# Side-chain swaps in a minibinder for a bacterial DNA-methyltransferase

The target is a bacterial DNA-methyltransferase.

Target sequence: MNPWHYAVARNGFLYPFAICRIDSAITTKKDEGAELYTGIVVKEVVQQPVEGVTLYQGDCLKIMMEQPDNSVDGIITDPPYSSGGIHQNVKNQTTGQKYTSCNAINSFPDFPGDSRDQRSYAFWLSLWLSEAYRIAKPGAPICVFTDWRQYPVLSDVLQSAGFVWRGAYVWDKKNARPNKGKFRQTAEFVLWGSKGNMPSNDRGVGCLPGMSSCSVNKGGRFHQTGKPVELMKEIISIVEPGGTILDPFMGSGSTGVATVNSGRQFVGIEYTNHYFEVASQRLKKQPV

Starting minibinder: MVTVYTIIILFSEIMDFFEKGISEEDREEMIKLFRKLKNSPNQEEAQEAYQKLLRLFKKILFS

Predicted starting complex, target first:
Amino acid sequence: MNPWHYAVARNGFLYPFAICRIDSAITTKKDEGAELYTGIVVKEVVQQPVEGVTLYQGDCLKIMMEQPDNSVDGIITDPPYSSGGIHQNVKNQTTGQKYTSCNAINSFPDFPGDSRDQRSYAFWLSLWLSEAYRIAKPGAPICVFTDWRQYPVLSDVLQSAGFVWRGAYVWDKKNARPNKGKFRQTAEFVLWGSKGNMPSNDRGVGCLPGMSSCSVNKGGRFHQTGKPVELMKEIISIVEPGGTILDPFMGSGSTGVATVNSGRQFVGIEYTNHYFEVASQRLKKQPV
Amino acid sequence: MVTVYTIIILFSEIMDFFEKGISEEDREEMIKLFRKLKNSPNQEEAQEAYQKLLRLFKKILFS
Repeated sequence: MNPWHYAVARNGFLYPFAICRIDSAITTKKDEGAELYTGIVVKEVVQQPVEGVTLYQGDCLKIMMEQPDNSVDGIITDPPYSSGGIHQNVKNQTTGQKYTSCNAINSFPDFPGDSRDQRSYAFWLSLWLSEAYRIAKPGAPICVFTDWRQYPVLSDVLQSAGFVWRGAYVWDKKNARPNKGKFRQTAEFVLWGSKGNMPSNDRGVGCLPGMSSCSVNKGGRFHQTGKPVELMKEIISIVEPGGTILDPFMGSGSTGVATVNSGRQFVGIEYTNHYFEVASQRLKKQPV
Repeated sequence: MVTVYTIIILFSEIMDFFEKGISEEDREEMIKLFRKLKNSPNQEEAQEAYQKLLRLFKKILFS
């Protein structure tokens, strides 16, 4: 914690910061290469691997800005999060390099202080969650995966984006590194909310569970790097039947697979070519 | 909310960051939206200004 930031926390409520000038001479060495350049327009790739599925390859912020108001029935996503364990190599990187899930994040400001990774992360969250709020239909749920480190920041930004924060779903992974003499961190969280009031009917699901236990590795030799499809199937049930689900950070496509299998429509966004191709191939193999 | 408060407090730093590539028109709009966010008499108007400000940041980032 930066001692200057502690100096402003006088009333038992932690004020975030002394005001510091941003010295963001990020740098002439960052003017090189297309991955650092913000002026190059890369044509988005769009695929429809099966009926009811649209996949975008590109920057999620740019693609989300192009989506219509009030166009999706739910948002279910697992965005990248700030590193909890800061190594020397990670500390030498700019905020954009640490949080690279889309090209635009590389030009975000490096805010000063001990919590600069969290402030930059909160700013980045604000940018896409505000688009998520605009895109979501009134009453639509949003479900965002997070861990214990990002939970406080995410809960705050979810609300500041305009969503009604409604709770946290607990996912017990069963597998976690042993922590001698301490608690094993088996839990991850799905923070969820809605755009305004949710419908009074139960959409045919009754009362959904508030947690599940489901291992990340399901056996076999071909491991998926995303969340288990069984978990996603349960979470997707909160969305209007037959509705459209947006995942701005689809990764390997687990949300998309579960969405299609539930008879719902899917819009997925992935920046990297590798995971875009993985998700596309998985979704092509889904029965109609 | 702490994130909205943080953005308001860091207004000068955010302006300095964007000034390097911002048009005068976008600079004026950004200042207008910050003032509206800070001074708005009700939550609905404050939220609207906040959303417009964030969208303006994104448009500048991709310009």

None of these binders was made or assayed, so every structure and effect on binding is a prediction.

## Helices 1 and 3 of the binder

The first mutant, F17E+K58Y, ranked lower than the starting design. Binder F17, in helix 1, had rested against the target's S107, F108 and P109. Binder K58, in helix 3, had packed against target M65 and L127, hydrogen-bonded to S130 and the L127 backbone, and formed a salt bridge with E131. Tyrosine cannot supply that charge, and glutamate replaces an aromatic ring poorly, but the mutant had no reliable pose to show which mattered.

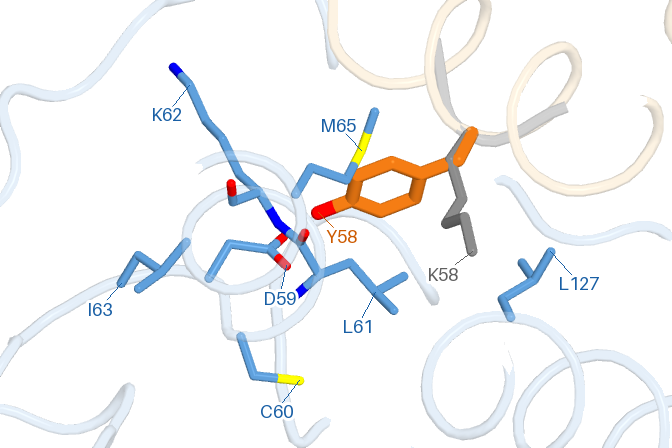
K58Y laid onto the earlier pose, with the old side chain gray, the new one orange and target residues, including L61, M65 and L127, blue. These views use one predicted model apiece and draw its polar contacts as dashes; only those that persist from model to model count as bonds in the text.

With S12T, predicted binding was essentially unchanged. The pose moved, but neither serine nor threonine at this helix 1 position made a lasting contact, so the added methyl group apparently had little to engage.

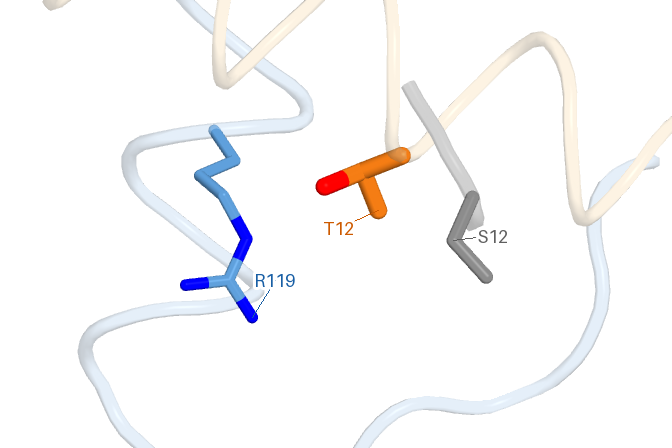
S12T near target R119, with the old binder laid onto the new pose.

I9L also scored about level with the parent sequence, the best design so far. Neither isomer held steadily to the target from helix 1, although a shift in pose brought binder L10 against target R119. Neither S12T nor I9L was kept.

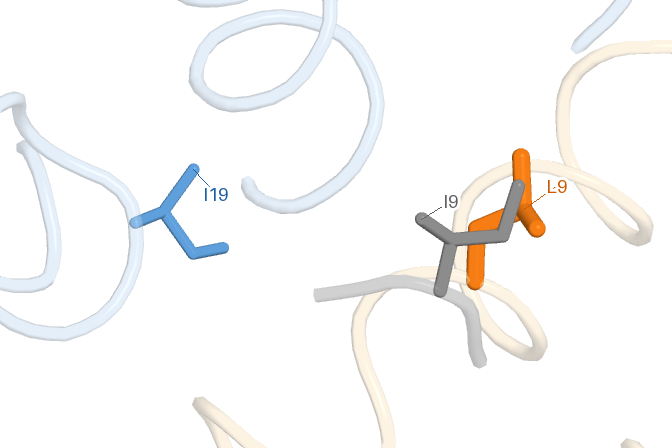
I9L, shown with target I19.

The mutant E13L+L54Y was far less likely to bind, by the model. Binder E13, in helix 1, had lacked a steady partner, while L54, in helix 3, had packed against target S126 and L127. A tyrosine ring may have been too bulky there, but with paired swaps and no trustworthy pose, the cause remained open.

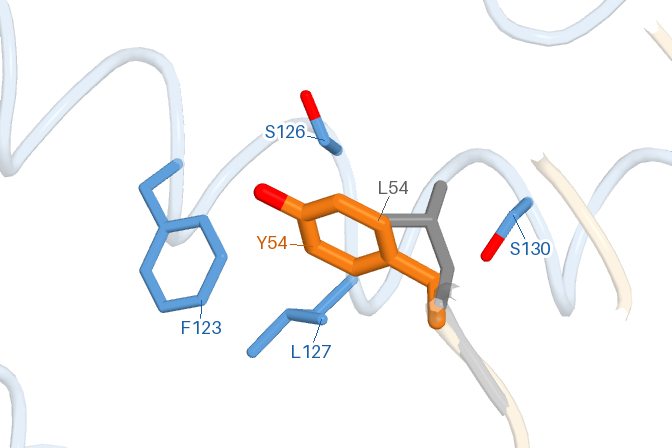
L54Y laid onto the earlier pose, beside target F123, S126, L127 and S130.

## Position 51 and the target's S130, Y133 and A161

I9L+Q51M ranked about the same as the parent sequence and was set aside. Binder L9 again found no partner. In helix 3, Q51 had hydrogen-bonded to the backbone of target A161; methionine gave that up and instead packed against S130, Y133 and A161. As the pose shifted, binder L10 and F11 reached target F123, while the backbone of binder V2 and T3 let go of D156. Gains and losses may have cancelled.

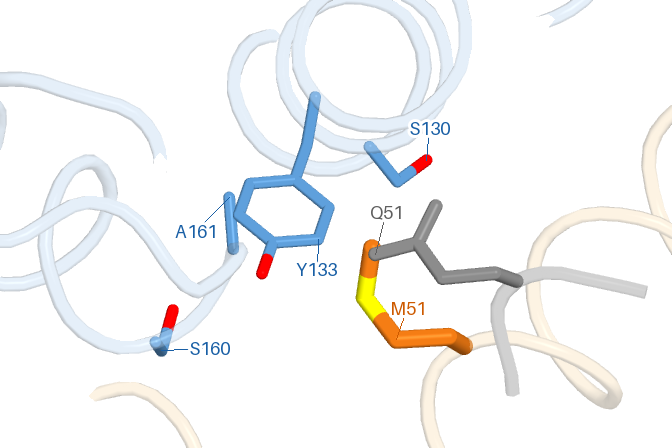
Q51M among target S130, Y133, S160 and A161.

Q51H scored far above the parent sequence and took its place. Histidine packed against target S130, Y133 and A161, as methionine had, yet retained glutamine's hydrogen bond to the A161 backbone. A flat ring with polar nitrogens can do both jobs, which probably explained its advantage. The adjusted pose also set binder I14 against target F123 and binder R55 against E131.

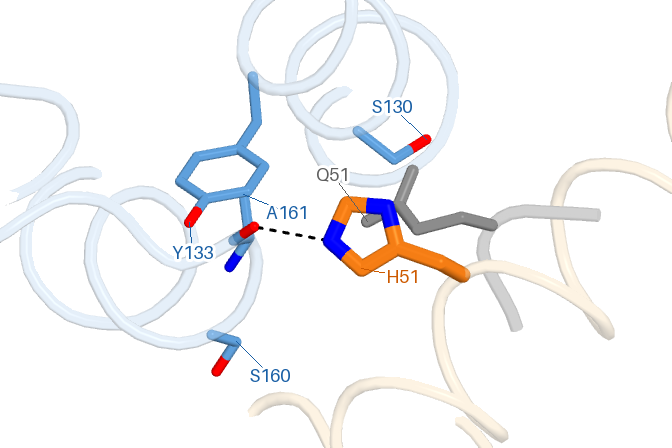
Q51H with target S130, Y133, S160 and A161.

## The binder's aromatic side chains

Predicted binding was sharply reduced by Y50E+F62Y, both in helix 3. Binder Y50 had hydrogen-bonded to target S126 and lain against S160; glutamate offered only a hydrogen bond to S160. Tyrosine at binder position 62 kept phenylalanine's packing on target D59, L61 and K62 and hydrogen-bonded to D59, but lost M65. The new polar contacts seemingly could not repay the lost packing, though neither swap was tried alone.

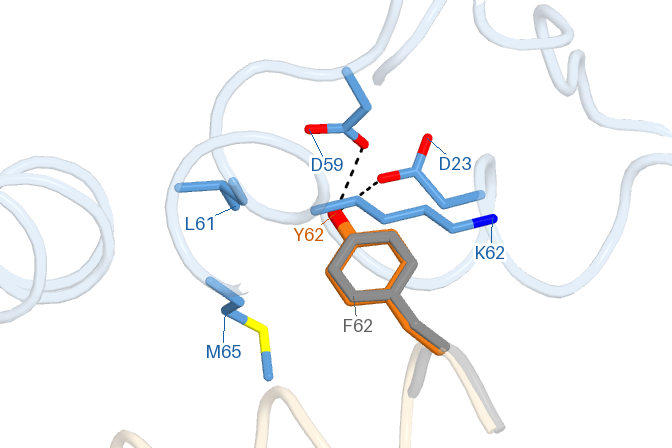
F62Y near target D59, L61, K62 and M65, with the old binder laid onto the new pose.

F17H left the ranking much as it was and was not adopted. In the parent sequence, binder F17 now lay against target N2, W4 and H5, whereas histidine touched A104. Elsewhere, contacts were gained with target A122 and F123 and lost with S160 and E131. Position 17 had changed partners between models, suggesting that it had no fixed pocket.

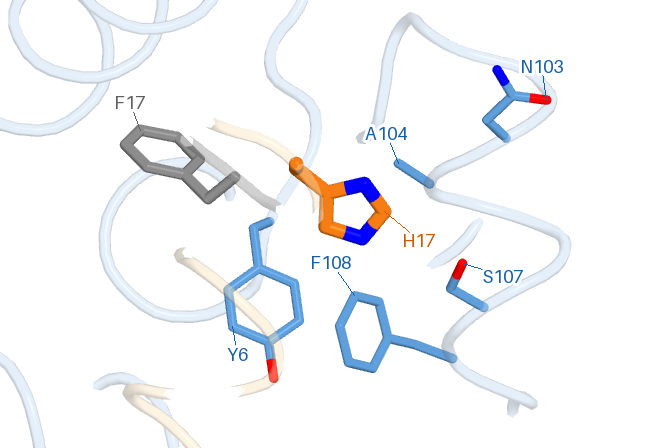
F17H near target A104, S107 and F108, with the old binder laid onto the new pose.

## The middle of helix 3

L54N improved predicted binding and was carried forward. Leucine had packed against target F123, S126 and L127. Asparagine hydrogen-bonded to both the side chain and backbone of S126 while packing against L127 and S130. A compact amide plausibly suited this serine-lined surface better than a purely nonpolar group. In the shifted pose, binder H51 took up a hydrogen bond to target S130 as binder K58 lost its own, and binder E13 formed a salt bridge with target R119.

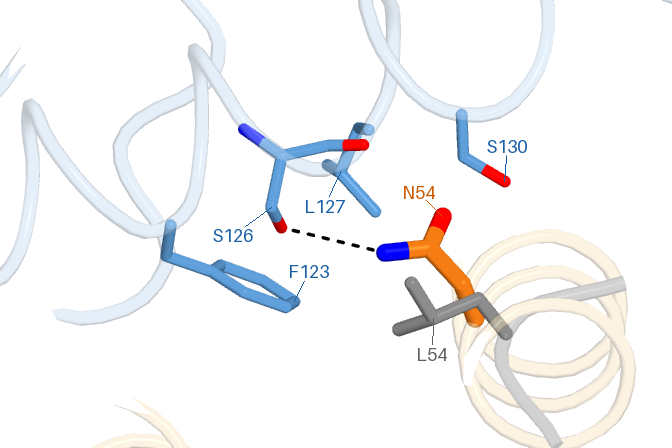
L54N beside target F123, S126, L127 and S130.

R55M scored below the new parent sequence. Binder R55 had packed against target M65 and formed a salt bridge with E131, despite lying near the positive charge of target R134. Methionine made no stable contact at all. Any relief from repulsion appeared to be worth less than the lost salt bridge and packing.

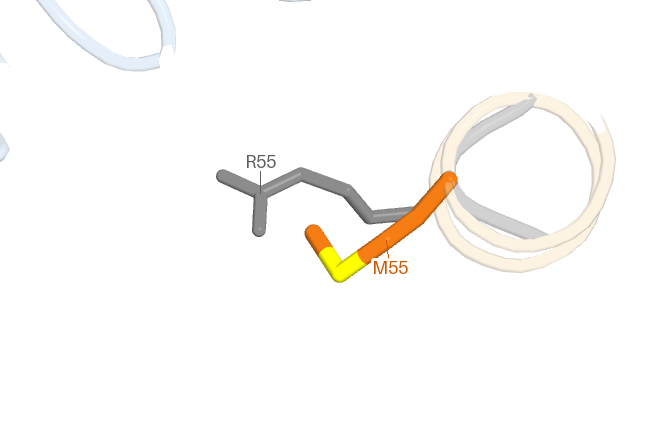
R55M with the old binder laid onto the new pose and no target residue near enough to be drawn.

## Around the target's F123 and L127

The mutant L10N+F57Y ranked far lower. Binder L10, in helix 1, had covered target R119, A122 and F123, whereas asparagine held on to nothing. In helix 3, tyrosine at position 57 kept phenylalanine's contact with target F123 and added L127. The pose moved, parting binder I14 from F123 and binder I7 and Q47 from S160. Putting an amide at a largely nonpolar patch was a plausible cause, but the pairing prevented a firm assignment.

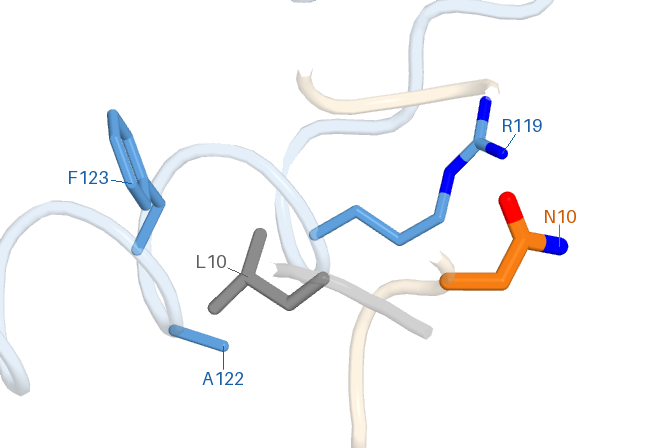
L10N with target R119, A122 and F123.

M1G+E13A was more likely to bind, by the model, and became the parent sequence. At the binder's N-terminus, methionine had made no regular contact, and glycine only grazed target Q159 and S160. Alanine at binder position 13 surrendered the salt bridge with target R119 and packed against F123. In the new pose, binder T3 hydrogen-bonded to target S160 and Y5 met A122, while L10 left R119 and A122. Smaller side chains may have let helix 1 settle differently, with either swap or both responsible.

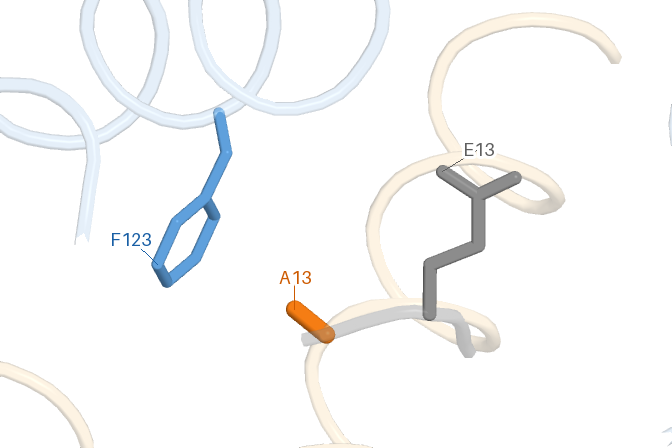
E13A beside target F123, with the old binder laid onto the new pose.

I9V+K58L ranked higher than that parent sequence and replaced it. Binder I9 had by then reached target R119, A122 and F123, and the shorter valine retained A122 and F123. Leucine at binder position 58 lost lysine's salt bridge with target E131 and its hydrogen bond to the L127 backbone, but still packed against L61, M65, L127 and E131. That mostly hydrophobic site may have preferred an uncharged aliphatic group, which costs less to bury than lysine and is smaller than the tyrosine tried earlier. The contribution of each swap was not separated.

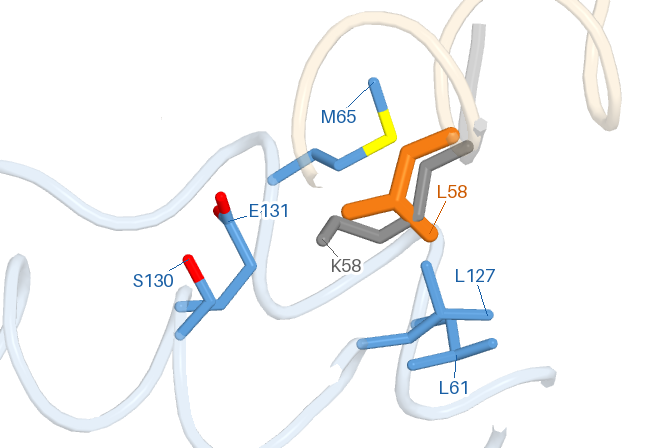
K58L among target L61, M65, L127, S130 and E131.

A13V made no real difference to predicted binding, so alanine stayed. Both side chains packed against target F123. Binder L10 and F17 lost touch with that ring, binder D16 traded its salt bridge with target R116 for one with R119, and the end of helix 3 hydrogen-bonded to target N2. The extra bulk seemed to rearrange contacts without net benefit.

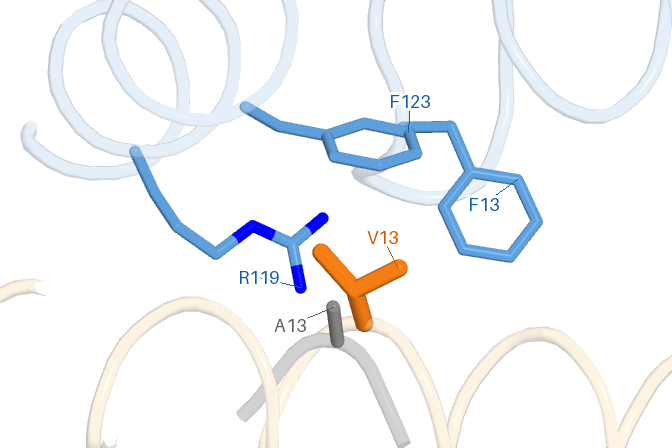
A13V with target F13, R119 and F123.

## What the target wants from a binder

The best design overall carried M1G+I9V+E13A+Q51H+L54N+K58L. It ranked far above the starting design, with a confidently modelled interface.

Final minibinder: GVTVYTIIVLFSAIMDFFEKGISEEDREEMIKLFRKLKNSPNQEEAQEAYHKLNRLFLKILFS

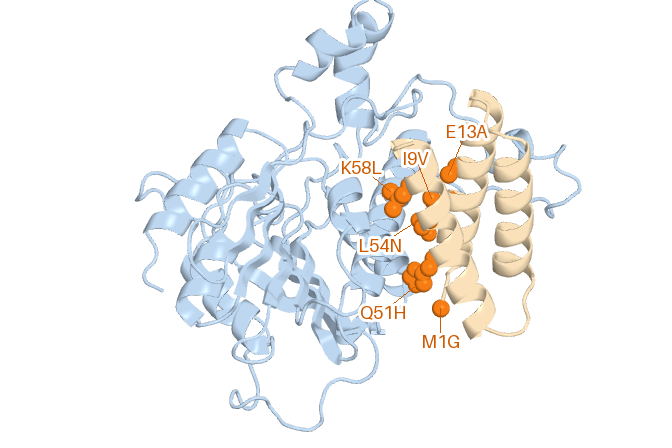
The whole final complex, with the target pale blue, the binder pale orange and side chains that differ from the start as orange spheres.

The clearest preferences lay in helix 3. The predictions favored histidine at binder position 51, both packing and hydrogen-bonding near target S130, Y133 and A161, and a compact amide at 54, facing S126. They favored arginine at 55, paired with target E131. Leucine at 58, against target L61, M65 and L127, also fitted, though it arrived with another swap. Binder Y50 and F62 supplied aromatic packing on either side.

Target F123 drew a nonpolar cluster of binder V9, L10, A13, F17 and F57, with alanine and valine about equally acceptable at 13. In the final model, binder T3 and T6 hydrogen-bonded to target D156 and S160, binder S12 did so to Y99, and binder D16 paired with K98 and R116, although no swap established their importance.

The predictions argued against replacing binder R55 with methionine. On the weaker evidence of paired swaps, they also disfavored tyrosine at 54 or 58, asparagine at 10 alongside tyrosine at 57, and glutamate at 50 alongside tyrosine at 62. Overall, they favored nonpolar side chains on the target's hydrophobic patches and compact polar ones that pack while hydrogen-bonding to its serines and backbone.